The surface this binder covers is mostly loop: a stretch near the target's N-terminus, the end of a helix with the turn that follows it, and a patch farther along the chain. The target is a DUF3291 domain-containing protein from Actinomycetes, and the binder is a nanobody. Every structure and outcome here is a computational prediction, with no assay behind it.

Here is the target: MPPLPWRTKLPASPHQEYLVMASRLPLRSHRTIPRFLGLTMSVARQLEGTSGLVGYRLLAQPMRKTFWTLSAWTDRDALDAFVRTMPHLAVMGKLRTQMGPTRFTTWMAPGSALPIAWDDAMERLRRVPAPEGPASR

And here is the starting nanobody, our first working design: EVQLVESGGGQVETGGSLRLSCQASGSNADKSEMAWFRQRPGKEREFVATINPSGTRTTYGSSVKGRFTISRDNAKSTVYLQMNSLKPEDTAVYYCYANYFDRRSWGQGTQVTVSS

Predicted structure:
Amino acid sequence: MPPLPWRTKLPASPHQEYLVMASRLPLRSHRTIPRFLGLTMSVARQLEGTSGLVGYRLLAQPMRKTFWTLSAWTDRDALDAFVRTMPHLAVMGKLRTQMGPTRFTTWMAPGSALPIAWDDAMERLRRVPAPEGPASR
Amino acid sequence: EVQLVESGGGQVETGGSLRLSCQASGSNADKSEMAWFRQRPGKEREFVATINPSGTRTTYGSSVKGRFTISRDNAKSTVYLQMNSLKPEDTAVYYCYANYFDRRSWGQGTQVTVSS
């Protein structure tokens, strides 16, 4: 699956710092492409309805049973508000028993570094120890 | 396409207040994410505040949080920026911004000058 393009919500100032979050959501079962498309669309809908989001991109890897997110935010409060809505996603409720431990990480990046390359985000996520059970903030 | 016209700029002393307005016209104005940006002298344009279409969620840049309030009145297709406790560092051209499914619009800007 090719990655989806970066979606810009707010123009980034090249030298201003933004809070970037990357996450990895493993699924326990082998499911078809329609399931991963449904997850992708549901997460995109939630991102489009939030505030303080600078931009995002999503990646579904059905062969690897993995869904990836990458987003940039104006500040921590904006990210925290979005993260609090994640448990209320309809697709997350339907997938809860099918998910493995999630990983996430955050860092600061200048606007000129957006969009963040997937290779950079995945490398940062590999360095994060997997939490036990579902991710929380 | 959304067209944006800012008003309410002017000169004010340090500690004072101003209220900026941005009137939006065109289809889907009430369904757009709206924001204020500013460009201070010699600086790049920077984020000030944003508000979602329903007006239920707002976010602020760190330098203005606690002093500025964004709001919207969808019946009037207008977005406001209430600026309190103004500082000379708030001197800038303030721009209204709208985004609806990658259709992005900017106003022409309004000058705010805060004197010592």

We number each chain sequentially, without an antibody numbering scheme.

## Round 1

We begin with A35S/R57Q/D102Y. The binder's Ala35, in CDR1, grazes target Leu10; Arg57, in CDR2, brushes target Ser51 and Ala81; and Asp102, in CDR3, forms a salt bridge with target Arg7.

The predicted outcome is no real change in binding, so the working design stays. Gln57 hydrogen-bonds to the backbone of target Ser51 and Tyr102 lies against target Arg7, but binder Asn99 trades its bond to target Lys9 for one to Arg7. Gains and losses may simply cancel.

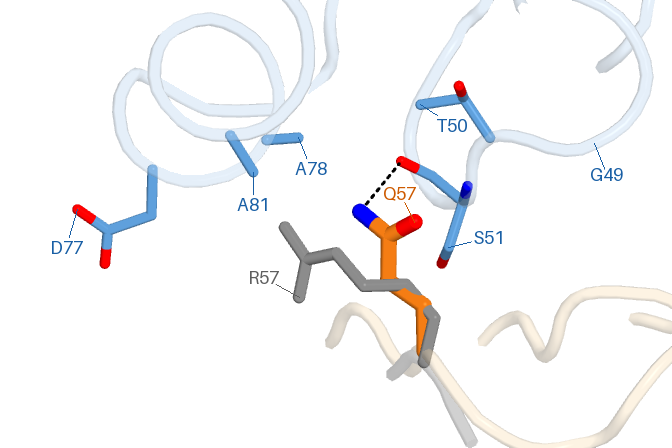
R57Q beside target Ser51, Asp77 and Ala81, with the old side chain gray, the new one orange and target residues blue. Throughout, dashed lines are the polar contacts of just the one model drawn; a bond that most other predictions lack is treated as absent in the text.

## Round 2

Next is R57W/Y97F. Binder Arg57 makes only glancing contact, while Tyr97, in CDR3, hydrogen-bonds to the backbone of target Lys9 and rests on Leu10 and Pro11.

The predicted call is sharply reduced binding, and we keep neither change. No reliable pose emerges. Phenylalanine lacks the hydroxyl that probably makes that bond, though the bulky tryptophan could also be responsible.

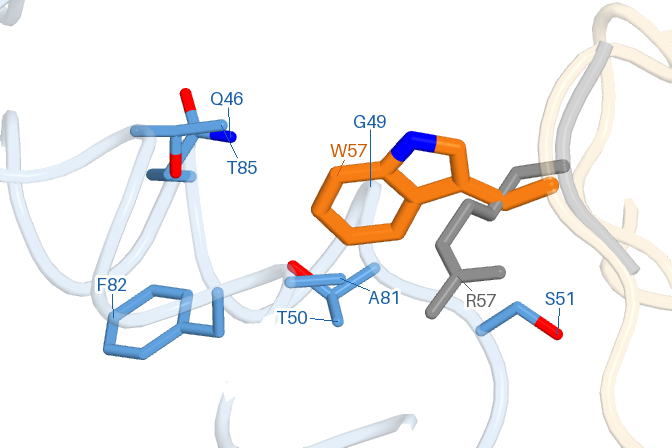
R57W with target Gly49, Ser51 and Ala81.

## Round 3

Now take T58L/D102S. Binder Thr58, in CDR2, skims target Ser51, and Asp102 pairs with target Arg7.

Were these adopted, the target would be held about equally tightly in the model, so we leave them. Leu58 finds no lasting contact, Ser102 only brushes the target, and binder Phe101 settles against target Glu48. Again the salt bridge goes without evident cost, suggesting it is dispensable.

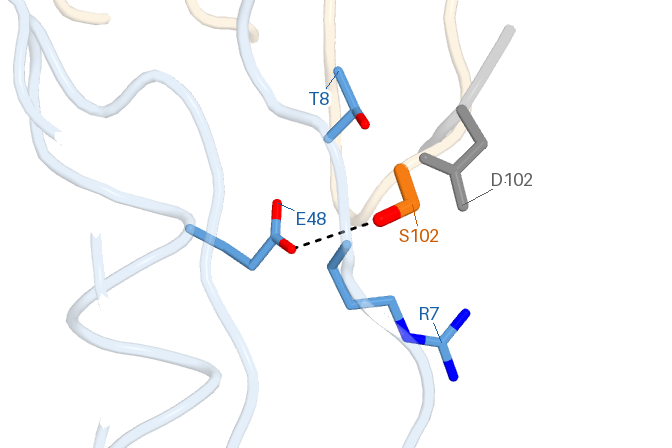
D102S with target Arg7, Thr8 and Glu48.

## Round 4

In E33I/A35F/T50I, binder Glu33, in CDR1, starts out salt-bridged to target Lys9. Ala35 grazes target Leu10, and the binder's Thr50, in CDR2, leans on target Ser51.

This variant is predicted to fall far short of the working design and is dropped. Its placement is uncertain. Three hydrophobic replacements may crowd a partly polar surface, but we cannot single one out.

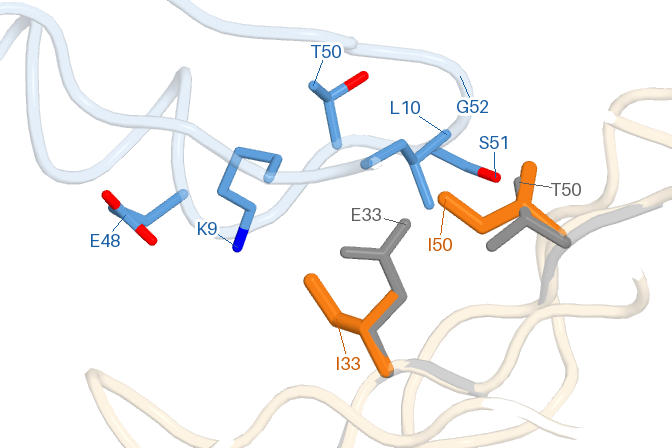
E33I/T50I laid onto the earlier design's pose, near target Lys9, Leu10 and Ser51.

## Round 5

We turn to T50S/N99Y. Binder Thr50 rests against target Ser51, and Asn99, in CDR3, hydrogen-bonds to the backbone of target Lys9.

Predicted affinity increases, and this becomes the working design. Binder Ser50 hydrogen-bonds to target Ser51, while Tyr99 lies against target Lys9 and Glu48 and bonds to the latter. A tyrosine plausibly suits these long charged side chains, offering its ring to their stems and its hydroxyl to a tip. The two changes share the credit.

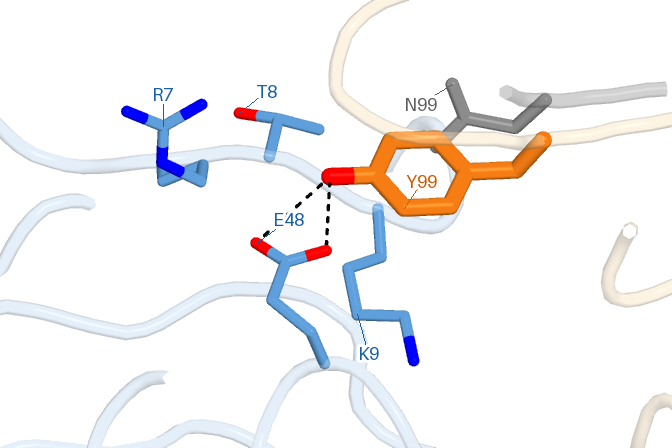
N99Y among target Arg7, Lys9 and Glu48.

## Round 6

Consider A35D/T58K. Binder Ala35 lightly touches target Leu10, and Thr58 lightly touches target Ser51.

The computed outcome is a large loss of binding, so we discard both. There is no dependable pose to inspect. Position 35 has tolerated serine, but a charge beside a leucine may be costly to bury; the lysine could contribute too.

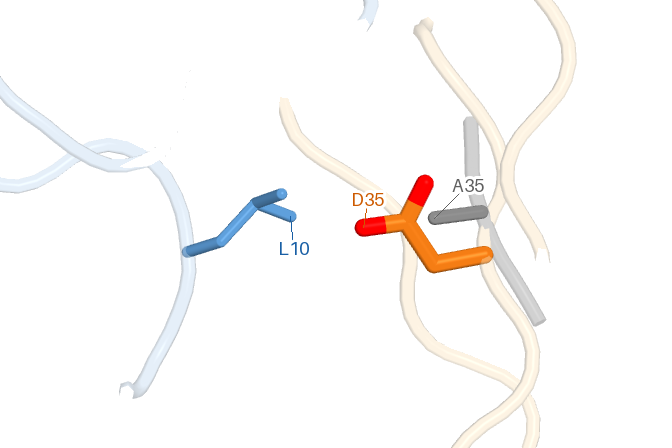
A35D beside target Leu10.

## Round 7

Our next pair is N52T/Y97T. Binder Asn52, in CDR2, skims target Ser51, while Tyr97 engages target Lys9, Leu10 and Pro11.

The prediction calls this much weaker binding, and the working design stands. The binder cannot be placed with confidence. Threonine has a hydroxyl but probably lacks the reach to replace Tyr97, although the change at 52 is not tested alone.

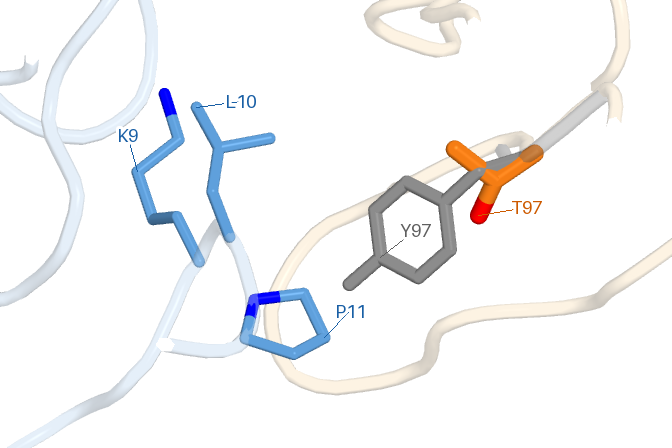
Y97T laid onto the earlier design's pose, with target Lys9, Leu10 and Pro11.

## Round 8

Here we try E33L/T58A/F101L. Binder Glu33 pairs with target Lys9, Thr58 brushes target Ser51, and Phe101, in CDR3, has no consistent contact.

With these adopted, the target is expected to be held more tightly, and we carry all three forward. Leu33 rests on target Ser51, while Ala58 and Leu101 make only slight contact. Binder Pro53 now meets target Gly49, and binder Thr59 presses on Ser51. A closer fit around this turn may outweigh the lost salt bridge.

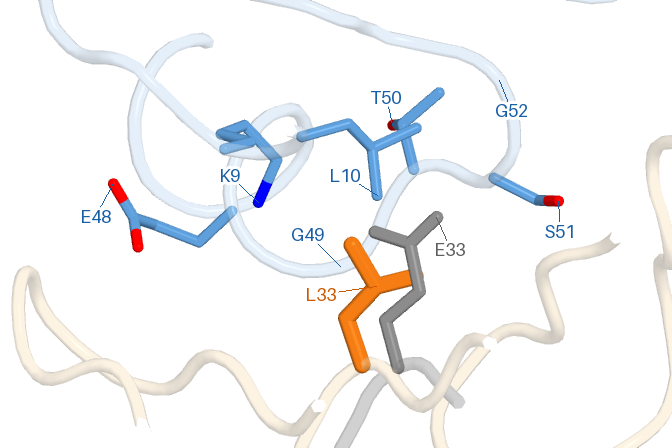
E33L with target Lys9, Leu10 and Ser51.

## Round 9

Then comes R57S/D102G. By now binder Arg57 hydrogen-bonds to the backbone of target Asp77 and lies against Ala81, and Asp102 still pairs with target Arg7.

This binder outperforms the working design in the prediction and replaces it. Both new residues hardly touch the target, so their own contacts do not explain the gain. Binder Tyr99, however, picks up a hydrogen bond to target Arg7, perhaps because trimming its neighbor leaves room.

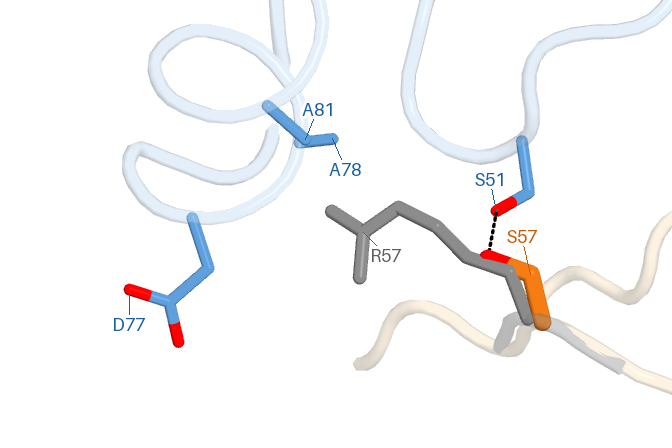
R57S with target Ser51, Asp77 and Ala81.

## Round 10

Look now at L33F/Y99S. Binder Leu33 sits against target Leu10 and Ser51. Tyr99 contacts target Arg7, Lys9 and Glu48, hydrogen-bonding to the arginine and the glutamate.

Computed affinity decreases steeply, and neither change is kept. No convincing pose is found. Serine is probably too short to span those charged residues, and phenylalanine may be too large at 33.

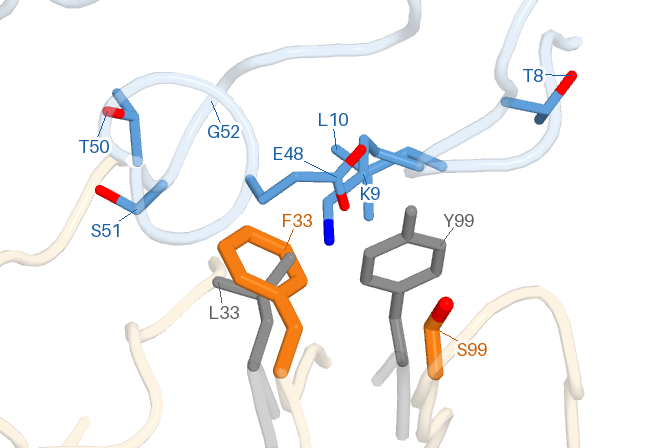
L33F/Y99S with target Lys9, Leu10, Glu48 and Ser51.

## Round 11

S50D comes on its own. Binder Ser50 currently hydrogen-bonds to the backbone of target Gly52.

The modelled outcome is a gain in binding, so Asp50 joins the working design. It keeps that bond and also nestles against target Ser51. Here the credit belongs to one change, and a likely reason is that a compact carboxylate accepts a backbone hydrogen bond well while filling more space than serine.

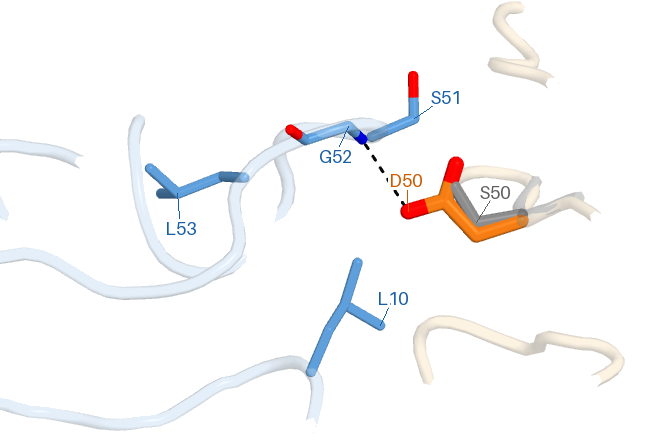
S50D with target Ser51, Gly52 and Leu53.

## Round 12

We move to Y97H/R104T. Binder Tyr97 bonds to the backbone of target Lys9 and lies along Lys9, Leu10 and Pro11. Arg104, in CDR3, just reaches target Thr8.

The predicted verdict is greatly reduced binding, and we set the pair aside. The pose is unreliable. Histidine offers a ring and hydrogen bonding, but perhaps not at tyrosine's length; losing Arg104 may matter as well.

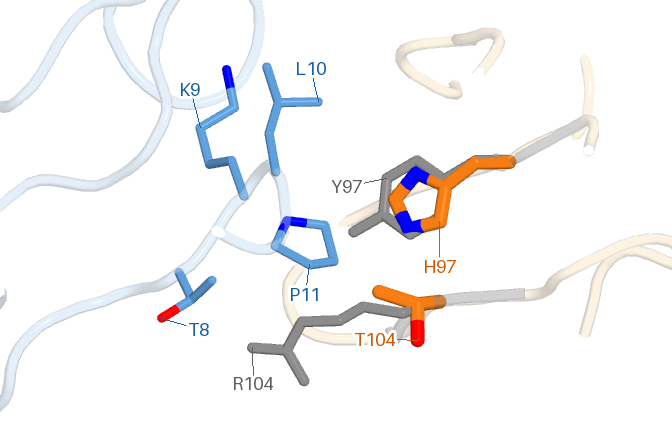
Y97H/R104T laid onto the earlier design's pose, along target Thr8 to Pro11.

## Round 13

Now for L33A/T59D. Binder Leu33 at this point only grazes target Lys9, Leu10, Thr50 and Ser51. Thr59, in CDR2, hydrogen-bonds to target Ser51 and the Gly52 backbone, and also touches Asp75.

Should we adopt these, the target is predicted to be held far more weakly, so we do not. No trustworthy pose results. An aspartate at 59 might repel target Asp75, and alanine might leave a gap at 33.

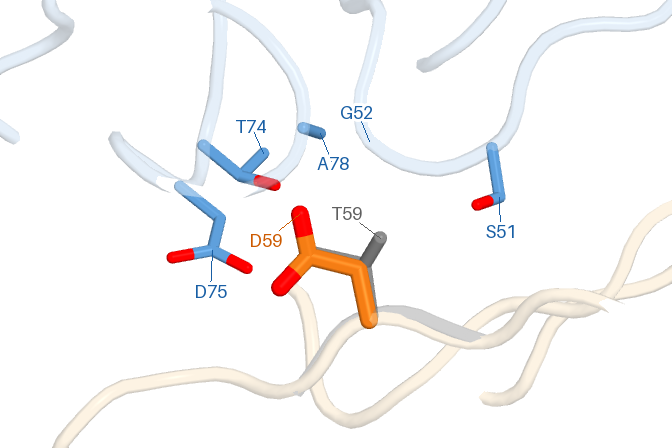
T59D laid onto the earlier design's pose, near target Ser51, Gly52 and Asp75.

## Round 14

Take Y99G/R104D. Binder Tyr99 links target Arg7 and Glu48 and rests on Lys9, while Arg104 brushes target Thr8.

In the model this variant badly underperforms the working design, which stays. Neither new residue holds a contact. Binder Leu33 gains packing on target Leu10, but Pro53, Tyr97 and Leu101 lose theirs on target Gly49, Lys9 and Glu48, respectively. That suggests Tyr99 supports its neighbors, though the charge reversal at 104 clouds the reading.

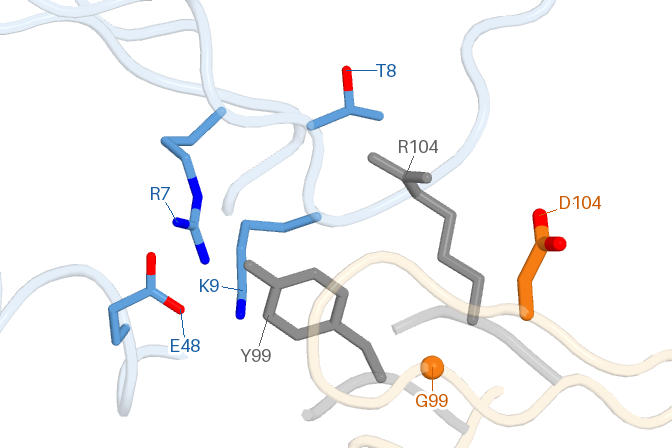
Y99G/R104D with target Arg7, Thr8, Lys9 and Glu48.

## Round 15

Here is Y97M/L101E/G102R. Binder Tyr97 lies along target Lys9 to Pro11. Leu101 rests on target Glu48 and bonds to it through its own backbone, and Gly102 skims target Arg7 and Glu48.

Predicted affinity drops heavily, and the changes are left behind. The model offers no firm pose. Methionine cannot supply tyrosine's hydroxyl, while Glu101 and Arg102 may face like charges on target Glu48 and Arg7.

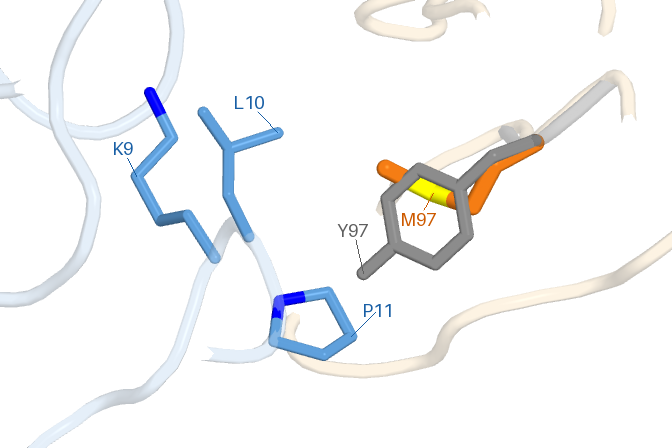
Y97M laid onto the earlier design's pose, with target Lys9, Leu10 and Pro11.

## What the target wants

The best design overall comes from round 11 and carries E33L/T50D/R57S/T58A/N99Y/F101L/D102G. Its modelled interface is confident, and it is predicted to bind far better than the start.

Here is its sequence: EVQLVESGGGQVETGGSLRLSCQASGSNADKSLMAWFRQRPGKEREFVADINPSGTSATYGSSVKGRFTISRDNAKSTVYLQMNSLKPEDTAVYYCYAYYLGRRSWGQGTQVTVSS

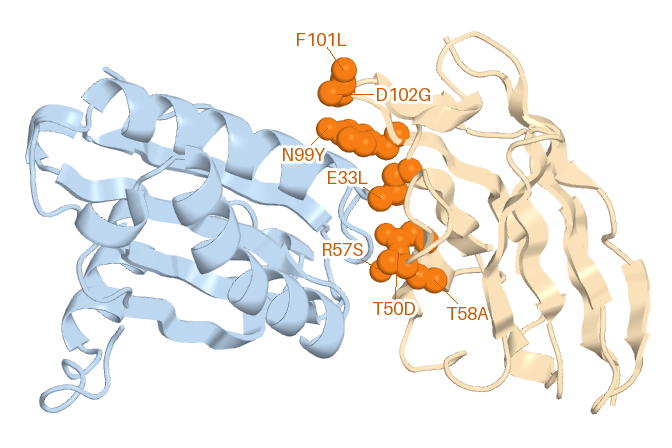
The final complex, with the target pale blue, the binder pale orange and side chains that differ from the start as orange spheres.

The predictions favor two CDR3 tyrosines: Tyr97 along target Lys9 to Pro11, and Tyr99 bridging target Arg7 and Glu48, with binder Leu101 alongside. Every variant replacing either tyrosine fares much worse, though always with other changes present.

Around target Ser51 and Gly52, they favor compact polar side chains, namely binder Asp50, Ser57 and Thr59, with a medium-sized leucine at 33 and small residues at 35 and 58. The starting salt bridges from binder positions 33 and 102 appear expendable.

The framework, never varied here, supplies the rest. Binder Phe37, Phe47 and Trp106 cover target Leu10 and Pro11, Glu44 and Arg45 hold target Ser13 and His15, and Lys65 pairs with target Asp75.

As for what to avoid, the predictions lean against shortening either tyrosine or removing its hydroxyl, putting bulk or charge at binder position 35, adding large rings at 33 or 57, and placing acids beside target Glu48 or Asp75.